HypA, a hydrogenase maturation factor from a Calditrichota bacterium, presents a mixed chemical problem. At this site a helix lies beside a stretch of strand, and greasy side chains sit among arginines, amides and backbone groups. A binder has to cover the nonpolar patches while leaving the polar groups with partners, whether its own atoms or water.

Target sequence: MHEMSIAMNILDIVERTAQVNGAAAVKDIFIDVGALAGVMIPSLEFGLEVAKRNTRARLAAIHIREIEGRGRCPTCGGTFPMGFYIEPCPQCEDSYLSMTSGNELRVREIEVEKN

Starting nanobody: QVQLQESGGGLVMTGGSLRLSCAVSGRTFSVDIIAWFRQAPGKEREFVSGMLWNLDVPYSADSVKDRFTISRDKTKNTVYLQMNSLKPEDTAVYYCAAGSLLSGGGLSEPSAYDYWGQGTQVTVSS

Backbone model:
């Protein structure tokens, strides 16, 4: 499972961060996922719930924010919502959008409890 | 696309220190992880130290965690590797690499990283 592998990598980093900072627990994990990233958010949530179990993040709340796909037309310069990797410009014939956002997966913030 | 430029390598005596730099340019909004790898002659490329780009959260190989520190300066889009207490076994070409958590590959595996610099030589002499 690709999402499980991603989740395990995230929690390895989260646990190391908590340990280095001497934190008793992790309260919240905030994640940004691009709409065009090819990640099923429910699968990632499940993977994170599993991966956090035997860690200082076992009780952490998981917060996932989806980032809109957007693209720019090289012909007209306009920016538009982008729902697919290959998407025509809604204003130009024979032009395709160049993605400017929506392929992210990022741990935005980790909030901890001090000892 | 992402471009990486290493600098700061050189010759140093055992016990000495070096600070490597990696300038990151291009579409940095898609980079989530950045790491240092090294390759000694006749060996496979090995993980040294990495971090999450936006959180400044480090991760290092056990063999160097007490001696090497990764850090970054977001205002300069630059990542650093501070190498202290250098040993002859640290002699290698050091590479900066960038990738995405989307790969799902292990963070210590080269396959998790899509972009690579040209490398900088570090030589530790007796």
């Amino acid at each position: 499972m690709h999402e499980m592998s991603i989740a395990m990598n995230i929690l390895d980093i989260v646990e190391r961060t908590a340990q280095v900072n001497g934190a008793a627990a992790v309260k919240d994990i905030f994640i940004d996922v691009g709409a065009l990233a090819g990640v099923m958010i429910p699968s990632l949530e499940f993977g994170l719930e599993v991966a956090k179990r035997n860690t200082r993040a076992r009780l952490a709340a998981i917060h996932i924010r989806e980032i809109e796909g957007r693209g720019r037309c090289p012909t007209c310069g306009g920016t538009f919502p982008m729902g697919f990797y290959i998407e025509p410009c809604p204003q130009c014939e024979d032009s395709y959008l160049s993605m400017t956002s929506g392929n992210e997966l990022r741990v935005r913030e980790i909030e901890v409890e001090k000892n | 696309q992402v471009q990486l430029q290493e600098s700061g390598g050189g010759l140093v005596m055992t016990g000495g220190s070096l600070r490597l730099s990696c300038a990151v340019s291009g579409r940095t909004f898609s980079v989530d992880i950045i790491a240092w790898f090294r390759q000694a002659p006749g060996k496979e490329r090995e993980f040294v130290s990495g971090m999450l780009w936006n959180l400044d959260v480090p991760y290092s190989a056990d063999s160097v965690k007490d001696r090497f520190t990764i850090s970054r300066d977001k205002t300069k889009n630059t990542v650093y590797l501070q190498m202290n207490s250098l040993k002859p076994e640290d002699t290698a070409v050091y590479y900066c690499a960038a990738g995405s958590l989307l790969s799902g590959g292990g963070l210590s595996e080269p396959s998790a990283y899509d972009y690579w610099g040209q490398g900088t030589q570090v030589t530790v002499s007796s």

Residues are numbered sequentially along each chain, without an antibody numbering scheme. All structures and outcomes here come from a structural model, so they are plausible predictions that no experiment has checked. Each trial makes one edit to the binder and is compared with the running best, which at first is the starting nanobody.

## Trial 1: L107I

Problem: Binder L107, in CDR3, rests against N9 and I13 on the target helix. How does its isomer fare in L107I?

Solution: The edit comes out far behind in the prediction and is dropped. The model cannot place the variant with confidence, so its contacts are unknown. Isoleucine branches closer to the backbone than leucine, and that shape may fit poorly against the helix.

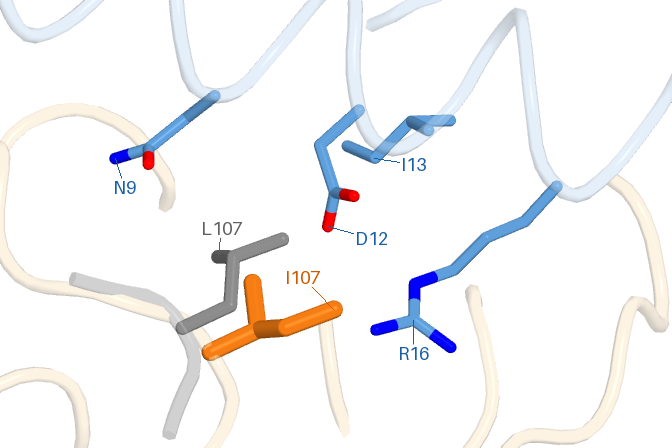
L107I near target N9, D12, I13 and R16, with the old side chain gray, the new one orange and target residues blue. Throughout, dashed lines are the polar contacts of just the one model drawn; the discussion ignores those that don't recur across predictions.

## Trial 2: N54K

Problem: In CDR2, binder N54 lies against target R106 and hydrogen-bonds to the backbone of target V107. What follows from N54K?

Solution: Lysine is predicted to weaken binding greatly, so N54 stays. No reliable binding arrangement emerges. The edit probably sacrifices a short amide suited to the strand's backbone while bringing positive charge close to an arginine.

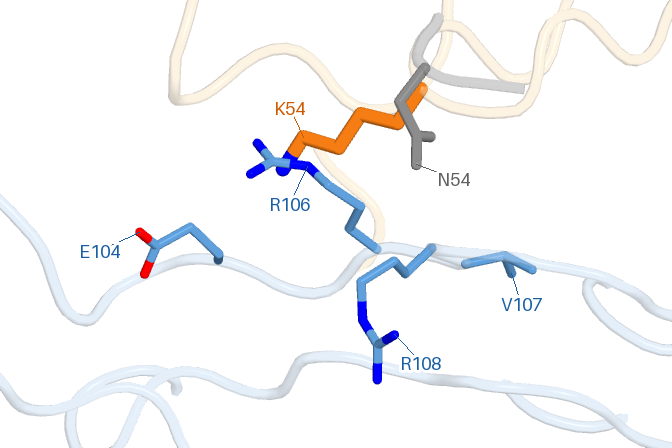
N54K laid onto the earlier design's pose, with target E104, R106, V107 and R108.

## Trial 3: G106N

Problem: Binder G106, in CDR3, only grazes target N9. What happens when G106N gives it an amide side chain?

Solution: The variant falls far behind in the prediction and is set aside. Its position on the target is uncertain. Although two amides can hydrogen-bond, the loop may need glycine's small size or backbone freedom here.

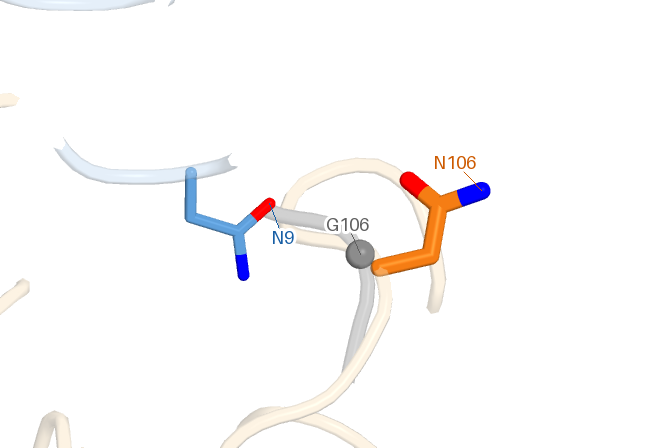
G106N laid onto the earlier design's pose, with target N9.

## Trial 4: V57Q

Problem: Binder V57, in CDR2, sits against I13 and T17 of the target helix. How does V57Q compare?

Solution: Predicted binding is much weaker, and valine is retained. The model finds no convincing placement for the variant. A compact nonpolar group likely covers this patch better than a long, flexible side chain whose tip needs hydrogen-bond partners.

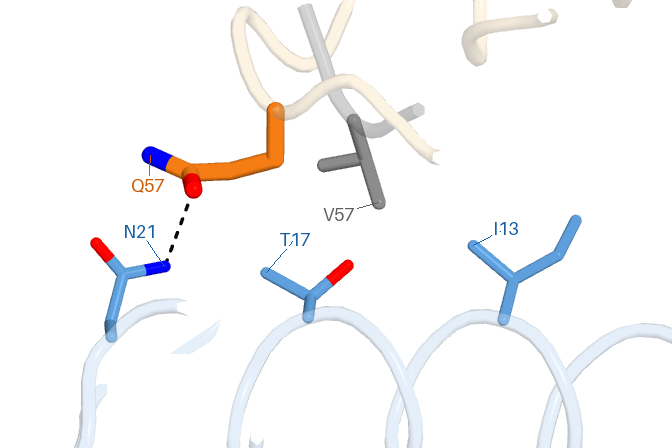
V57Q with target I13, T17 and N21.

## Trial 5: F29L

Problem: Binder F29, in CDR1, packs against target T100 and makes a backbone hydrogen bond to target R106. What is the effect of F29L?

Solution: Leucine comes out behind in the prediction and is not kept. The backbone bond survives, but the packing against T100 disappears. The broad ring apparently reaches a part of the strand that the smaller leucine cannot cover.

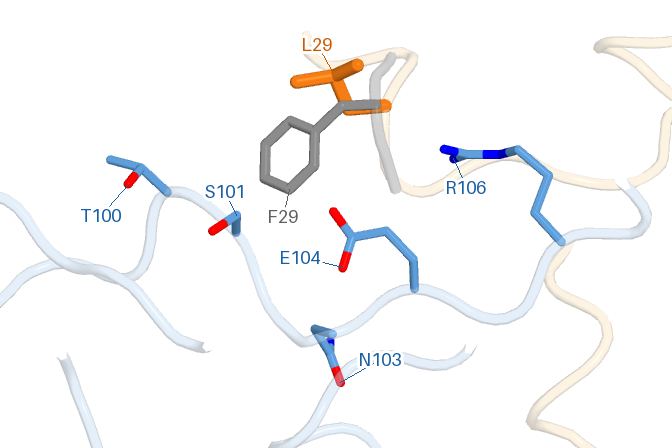
F29L with target T100, S101, N103, E104 and R106.

## Trial 6: Y59H

Problem: Binder Y59, in CDR2, lies against R16 on the target helix. What does exchanging rings with Y59H do?

Solution: The exchange is predicted to weaken binding sharply, so tyrosine remains. The modelled complex is too uncertain to supply new contacts. Tyrosine's electron-rich ring is a good partner for arginine, and the smaller, more polar histidine probably offers less.

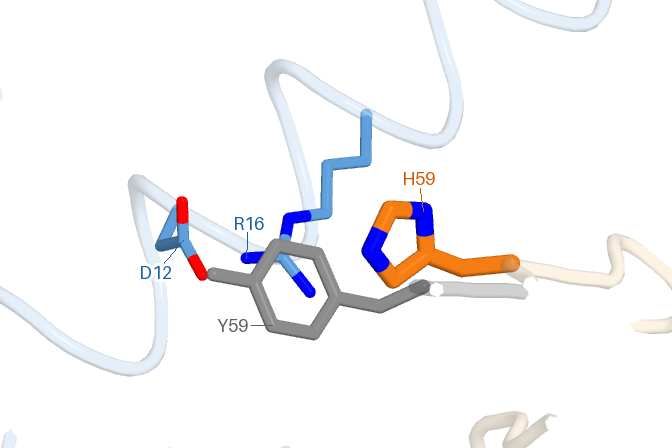
Y59H with target D12 and R16.

## Trial 7: L101F

Problem: Binder L101, in CDR3, meets L105 on the target strand. How does this nonpolar contact respond to L101F?

Solution: Phenylalanine lands far behind in the prediction and is discarded. No dependable pose is found. The space between helix and strand may accommodate leucine yet be too tight for a rigid ring.

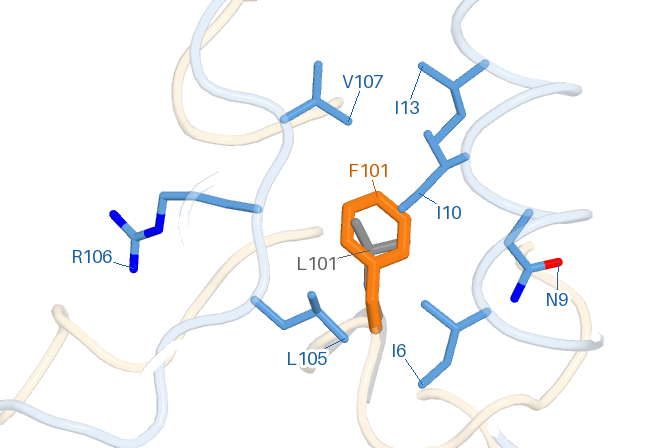
L101F with target I6, N9, I10, I13, L105, R106 and V107.

## Trial 8: G104M

Problem: Binder G104, in CDR3, lightly brushes H2, S5, I6 and N9 on the target helix. What comes of adding a flexible side chain with G104M?

Solution: The edit is predicted to weaken binding, and glycine stays. The model does not settle on a trustworthy pose. Light contact need not mean spare room, since glycine may be what lets the loop approach the helix.

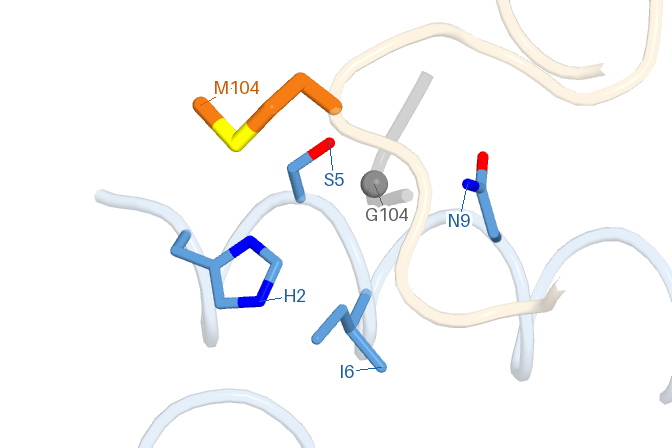
G104M with target H2, S5, I6 and N9.

## Trial 9: G104F

Problem: The same binder glycine skims target H2, S5, I6 and N9. How does an aromatic ring fare in G104F?

Solution: This variant comes out far behind the running best in the prediction and is dropped. Again the placement is unresolved. If space is short here, a stiff ring would have even fewer ways than methionine to avoid a clash.

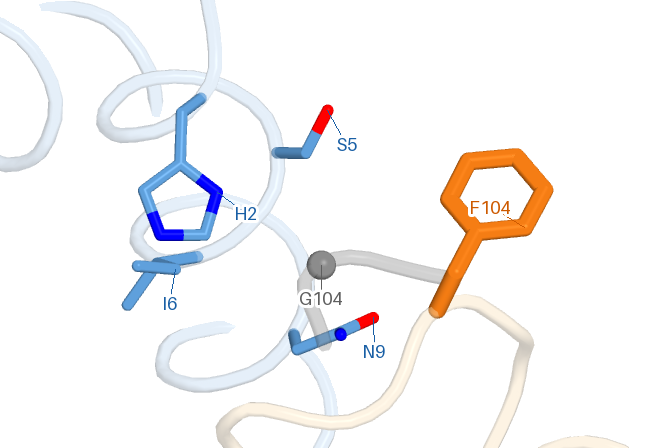
G104F with target H2, S5, I6 and N9.

## Trial 10: S103I

Problem: Binder S103, in CDR3, makes only glancing contact with target H2. What does S103I change?

Solution: A large loss of binding is predicted, so serine is retained. The variant has no well-defined pose, and serine's faint contact does little to explain the result. A bulky, branched residue might disturb the loop's shape.

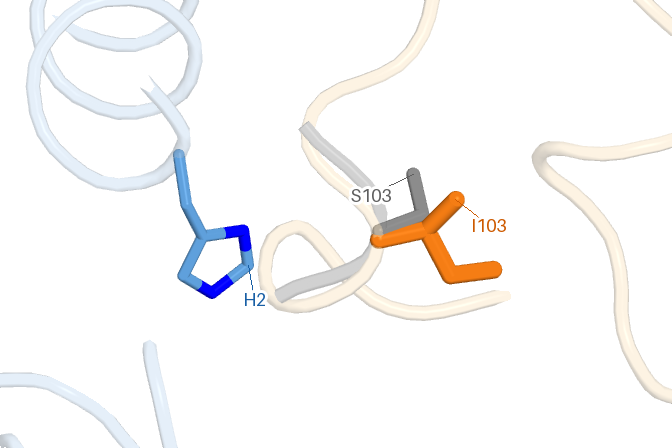
S103I with target H2.

## Trial 11: G105A

Problem: Binder G105, in CDR3, hydrogen-bonds through its backbone to target N9. What is the result of adding a methyl group with G105A?

Solution: Alanine is predicted to strengthen binding, and this variant becomes the running best. The bond to N9 persists, while binder F29 gains packing against target S101 and E104. Alanine restricts backbone motion, so it may steady CDR3 and help the whole binder settle onto the site.

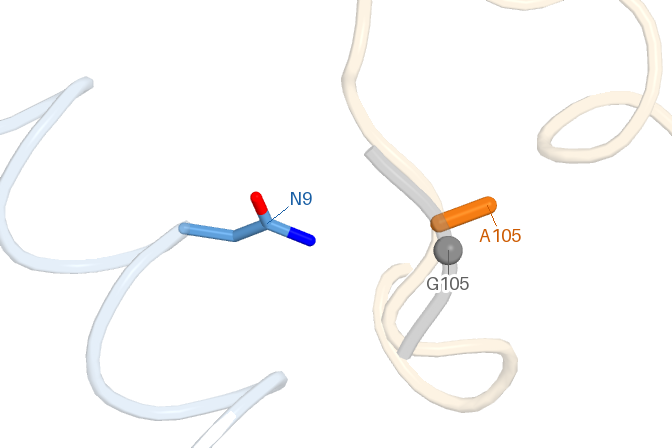
G105A with target N9.

## Trial 12: L102F

Problem: Binder L102, in CDR3, packs against target A37 and L105, and its backbone hydrogen-bonds to target H2. With A105 now in the binder, how does L102F fare?

Solution: It comes out far behind in the prediction, and leucine stays. The model cannot locate the variant reliably on the target. The ring may be too bulky or too flat for this nonpolar recess.

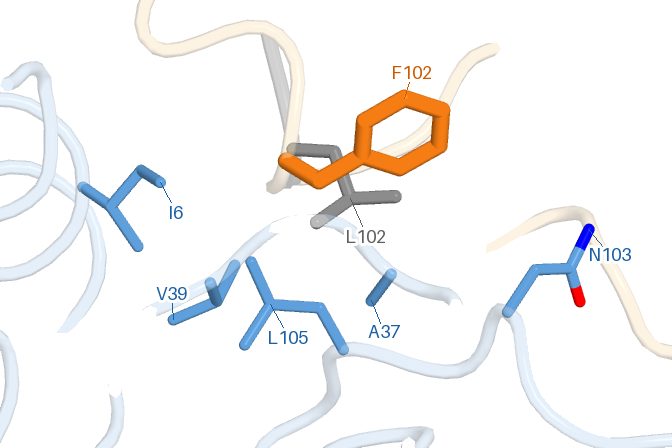
L102F with target I6, A37, V39, N103 and L105.

## Trial 13: L52I

Problem: Binder L52, in CDR2, leans on I13 of the target helix. What does moving the side chain's branch with L52I do?

Solution: Isoleucine comes out ahead in the prediction and joins A105 in the running best. It still packs against I13, while binder F29 loses contact with target E104 and binder L55 with target I110. These contacts do not explain the gain, though isoleucine might fit more snugly or brace the binder's own strand.

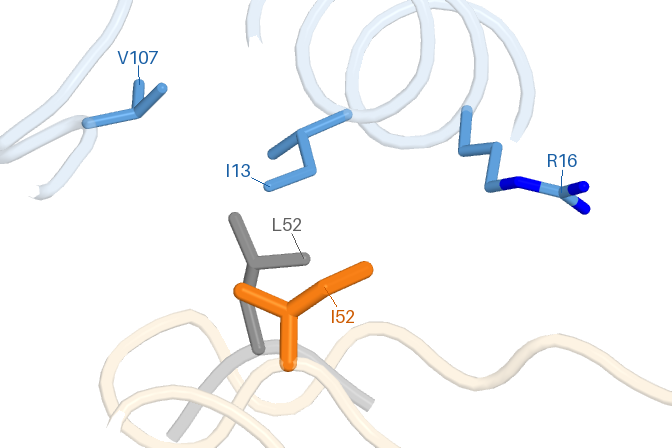
L52I with target I13, R16 and V107.

## Trial 14: G104L

Problem: In the running best, binder G104 now makes a backbone hydrogen bond to target N9. How does G104L compare?

Solution: Leucine is predicted to weaken binding and is not carried forward. It packs against target H2 and S5, but the bond to N9 is gone, as is the backbone bond from binder L102 to target H2. The side chain seems to win its contacts by shifting the loop out of hydrogen-bonding position.

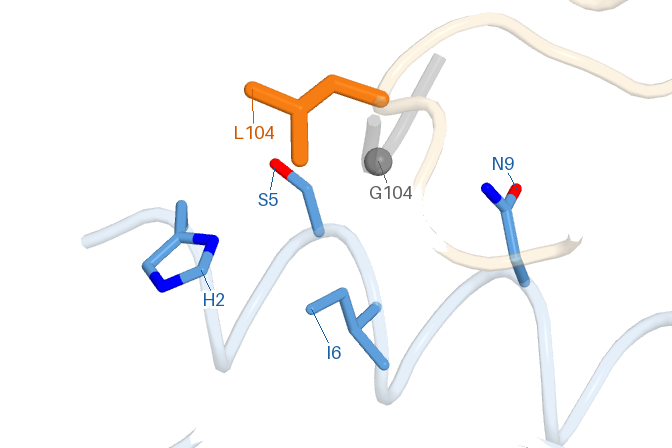
G104L with target H2, S5, I6 and N9.

## Trial 15: G104S

Problem: Binder G104 still bonds through its backbone to target N9. What about a small polar residue, as in G104S?

Solution: Serine also finishes behind in the prediction, so glycine remains. It just grazes target H2, S5 and N9, and the same two backbone bonds vanish. Since small and large replacements alike fall short, the loop probably needs a close approach or a backbone shape that only glycine readily allows.

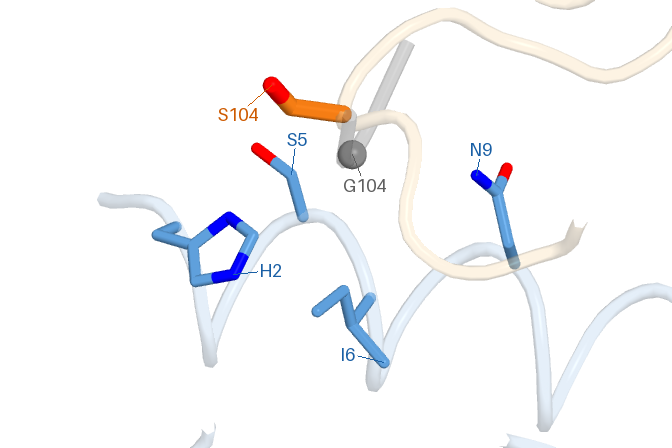
G104S with target H2, S5, I6 and N9.

## Trial 16: L102F

Problem: With I52 in the binder, L102 packs against target A37, N103 and L105 and keeps its backbone bond to target H2. How does L102F fare in this setting?

Solution: The edit is predicted to weaken binding, though less severely than before, and is again dropped. Phenylalanine retains all of leucine's contacts, so they do not account for the loss. The ring may touch the same neighbours with a more strained fit.

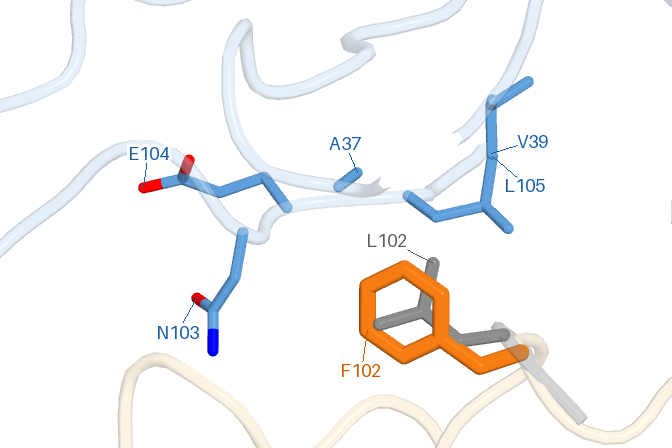
L102F with target A37, V39, N103, E104 and L105.

## Trial 17: V57D

Problem: Binder V57 now rests against target R16 and T17. What happens when V57D puts a negative charge there?

Solution: Aspartate comes out far behind in the prediction, and valine stays. The new side chain touches and hydrogen-bonds to T17, but loses contact with R16 and forms no salt bridge. Elsewhere, binder D32 gains packing against target R106. As with glutamine, the likely cost is replacing nonpolar cover with a group that prefers water, and one hydrogen bond seems not to repay it.

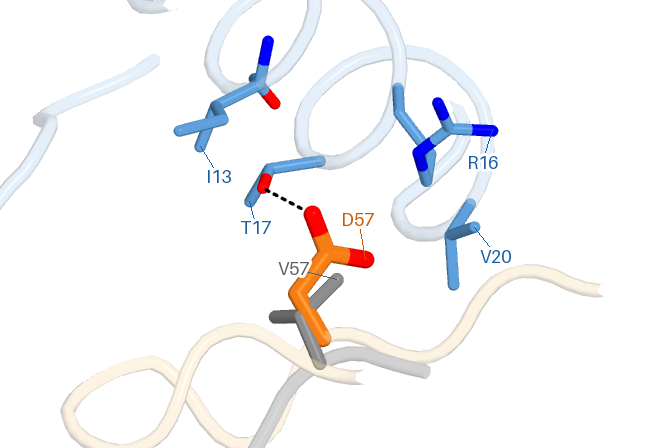
V57D with target I13, R16, T17 and V20.

## Trial 18: L102V

Problem: Binder L102 contacts target A37, N103 and L105, with a backbone bond to target H2. What is the effect of shortening it with L102V?

Solution: Predicted binding is about unchanged, and the running best keeps leucine. Valine preserves the bond to H2 and the packing against L105, but no longer reaches A37 or N103. Those two contacts appear dispensable, and the position seems to tolerate shrinking better than enlargement.

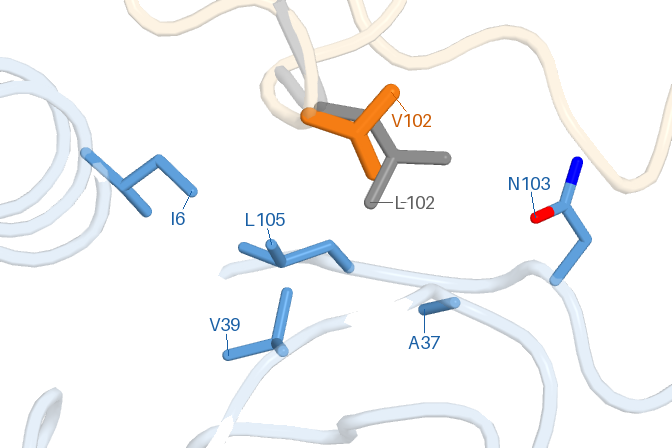
L102V with target I6, A37, V39, N103 and L105.

## What the target wants

The overall best design carries G105A and L52I. It comes out far ahead of the starting nanobody in the prediction, with moderate confidence in the modelled interface.

Final sequence: QVQLQESGGGLVMTGGSLRLSCAVSGRTFSVDIIAWFRQAPGKEREFVSGMIWNLDVPYSADSVKDRFTISRDKTKNTVYLQMNSLKPEDTAVYYCAAGSLLSGAGLSEPSAYDYWGQGTQVTVSS

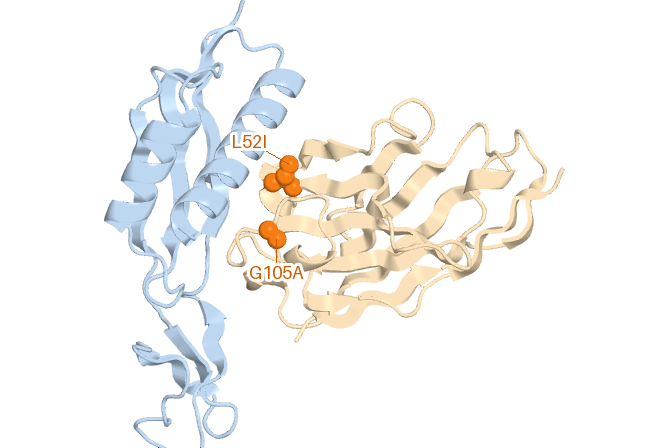
The whole final complex, with the target pale blue, the binder pale orange and the side chains that differ from the start as orange spheres.

Along the target helix, the predictions favor closely fitted nonpolar side chains. Target I13 is covered by binder I52, L101 and L107, while binder V57 covers target R16 and T17 and the ring of binder Y59 lies against R16. Shape matters as well as greasiness: isoleucine is preferred at binder position 52, but leucine at 107.

Near the start of that helix, the predictions favor a compact CDR3 that bonds through its backbone, with binder L102 reaching target H2 and binder G104 and A105 reaching target N9. They support serine at binder position 103, glycine at 104 and 106, and alanine at 105. Beside target L105, they support leucine at binder position 101 and either leucine or valine at 102.

On the target strands, the predictions favor the aromatic binder F29 against target M99, T100 and S101, and the short amide of binder N54 at the backbone of target V107. Binder D32 forms a salt bridge with target R106, binder L55 packs against target V107, and binder R27 hydrogen-bonds to target S98 and the backbone of M99, although no trial tests these three positions.

The predictions argue against rings at binder positions 101 and 102, any side chain at 104, added bulk at 103 or 106, polar groups at 57, lysine at 54, and smaller substitutes for the rings at 29 and 59.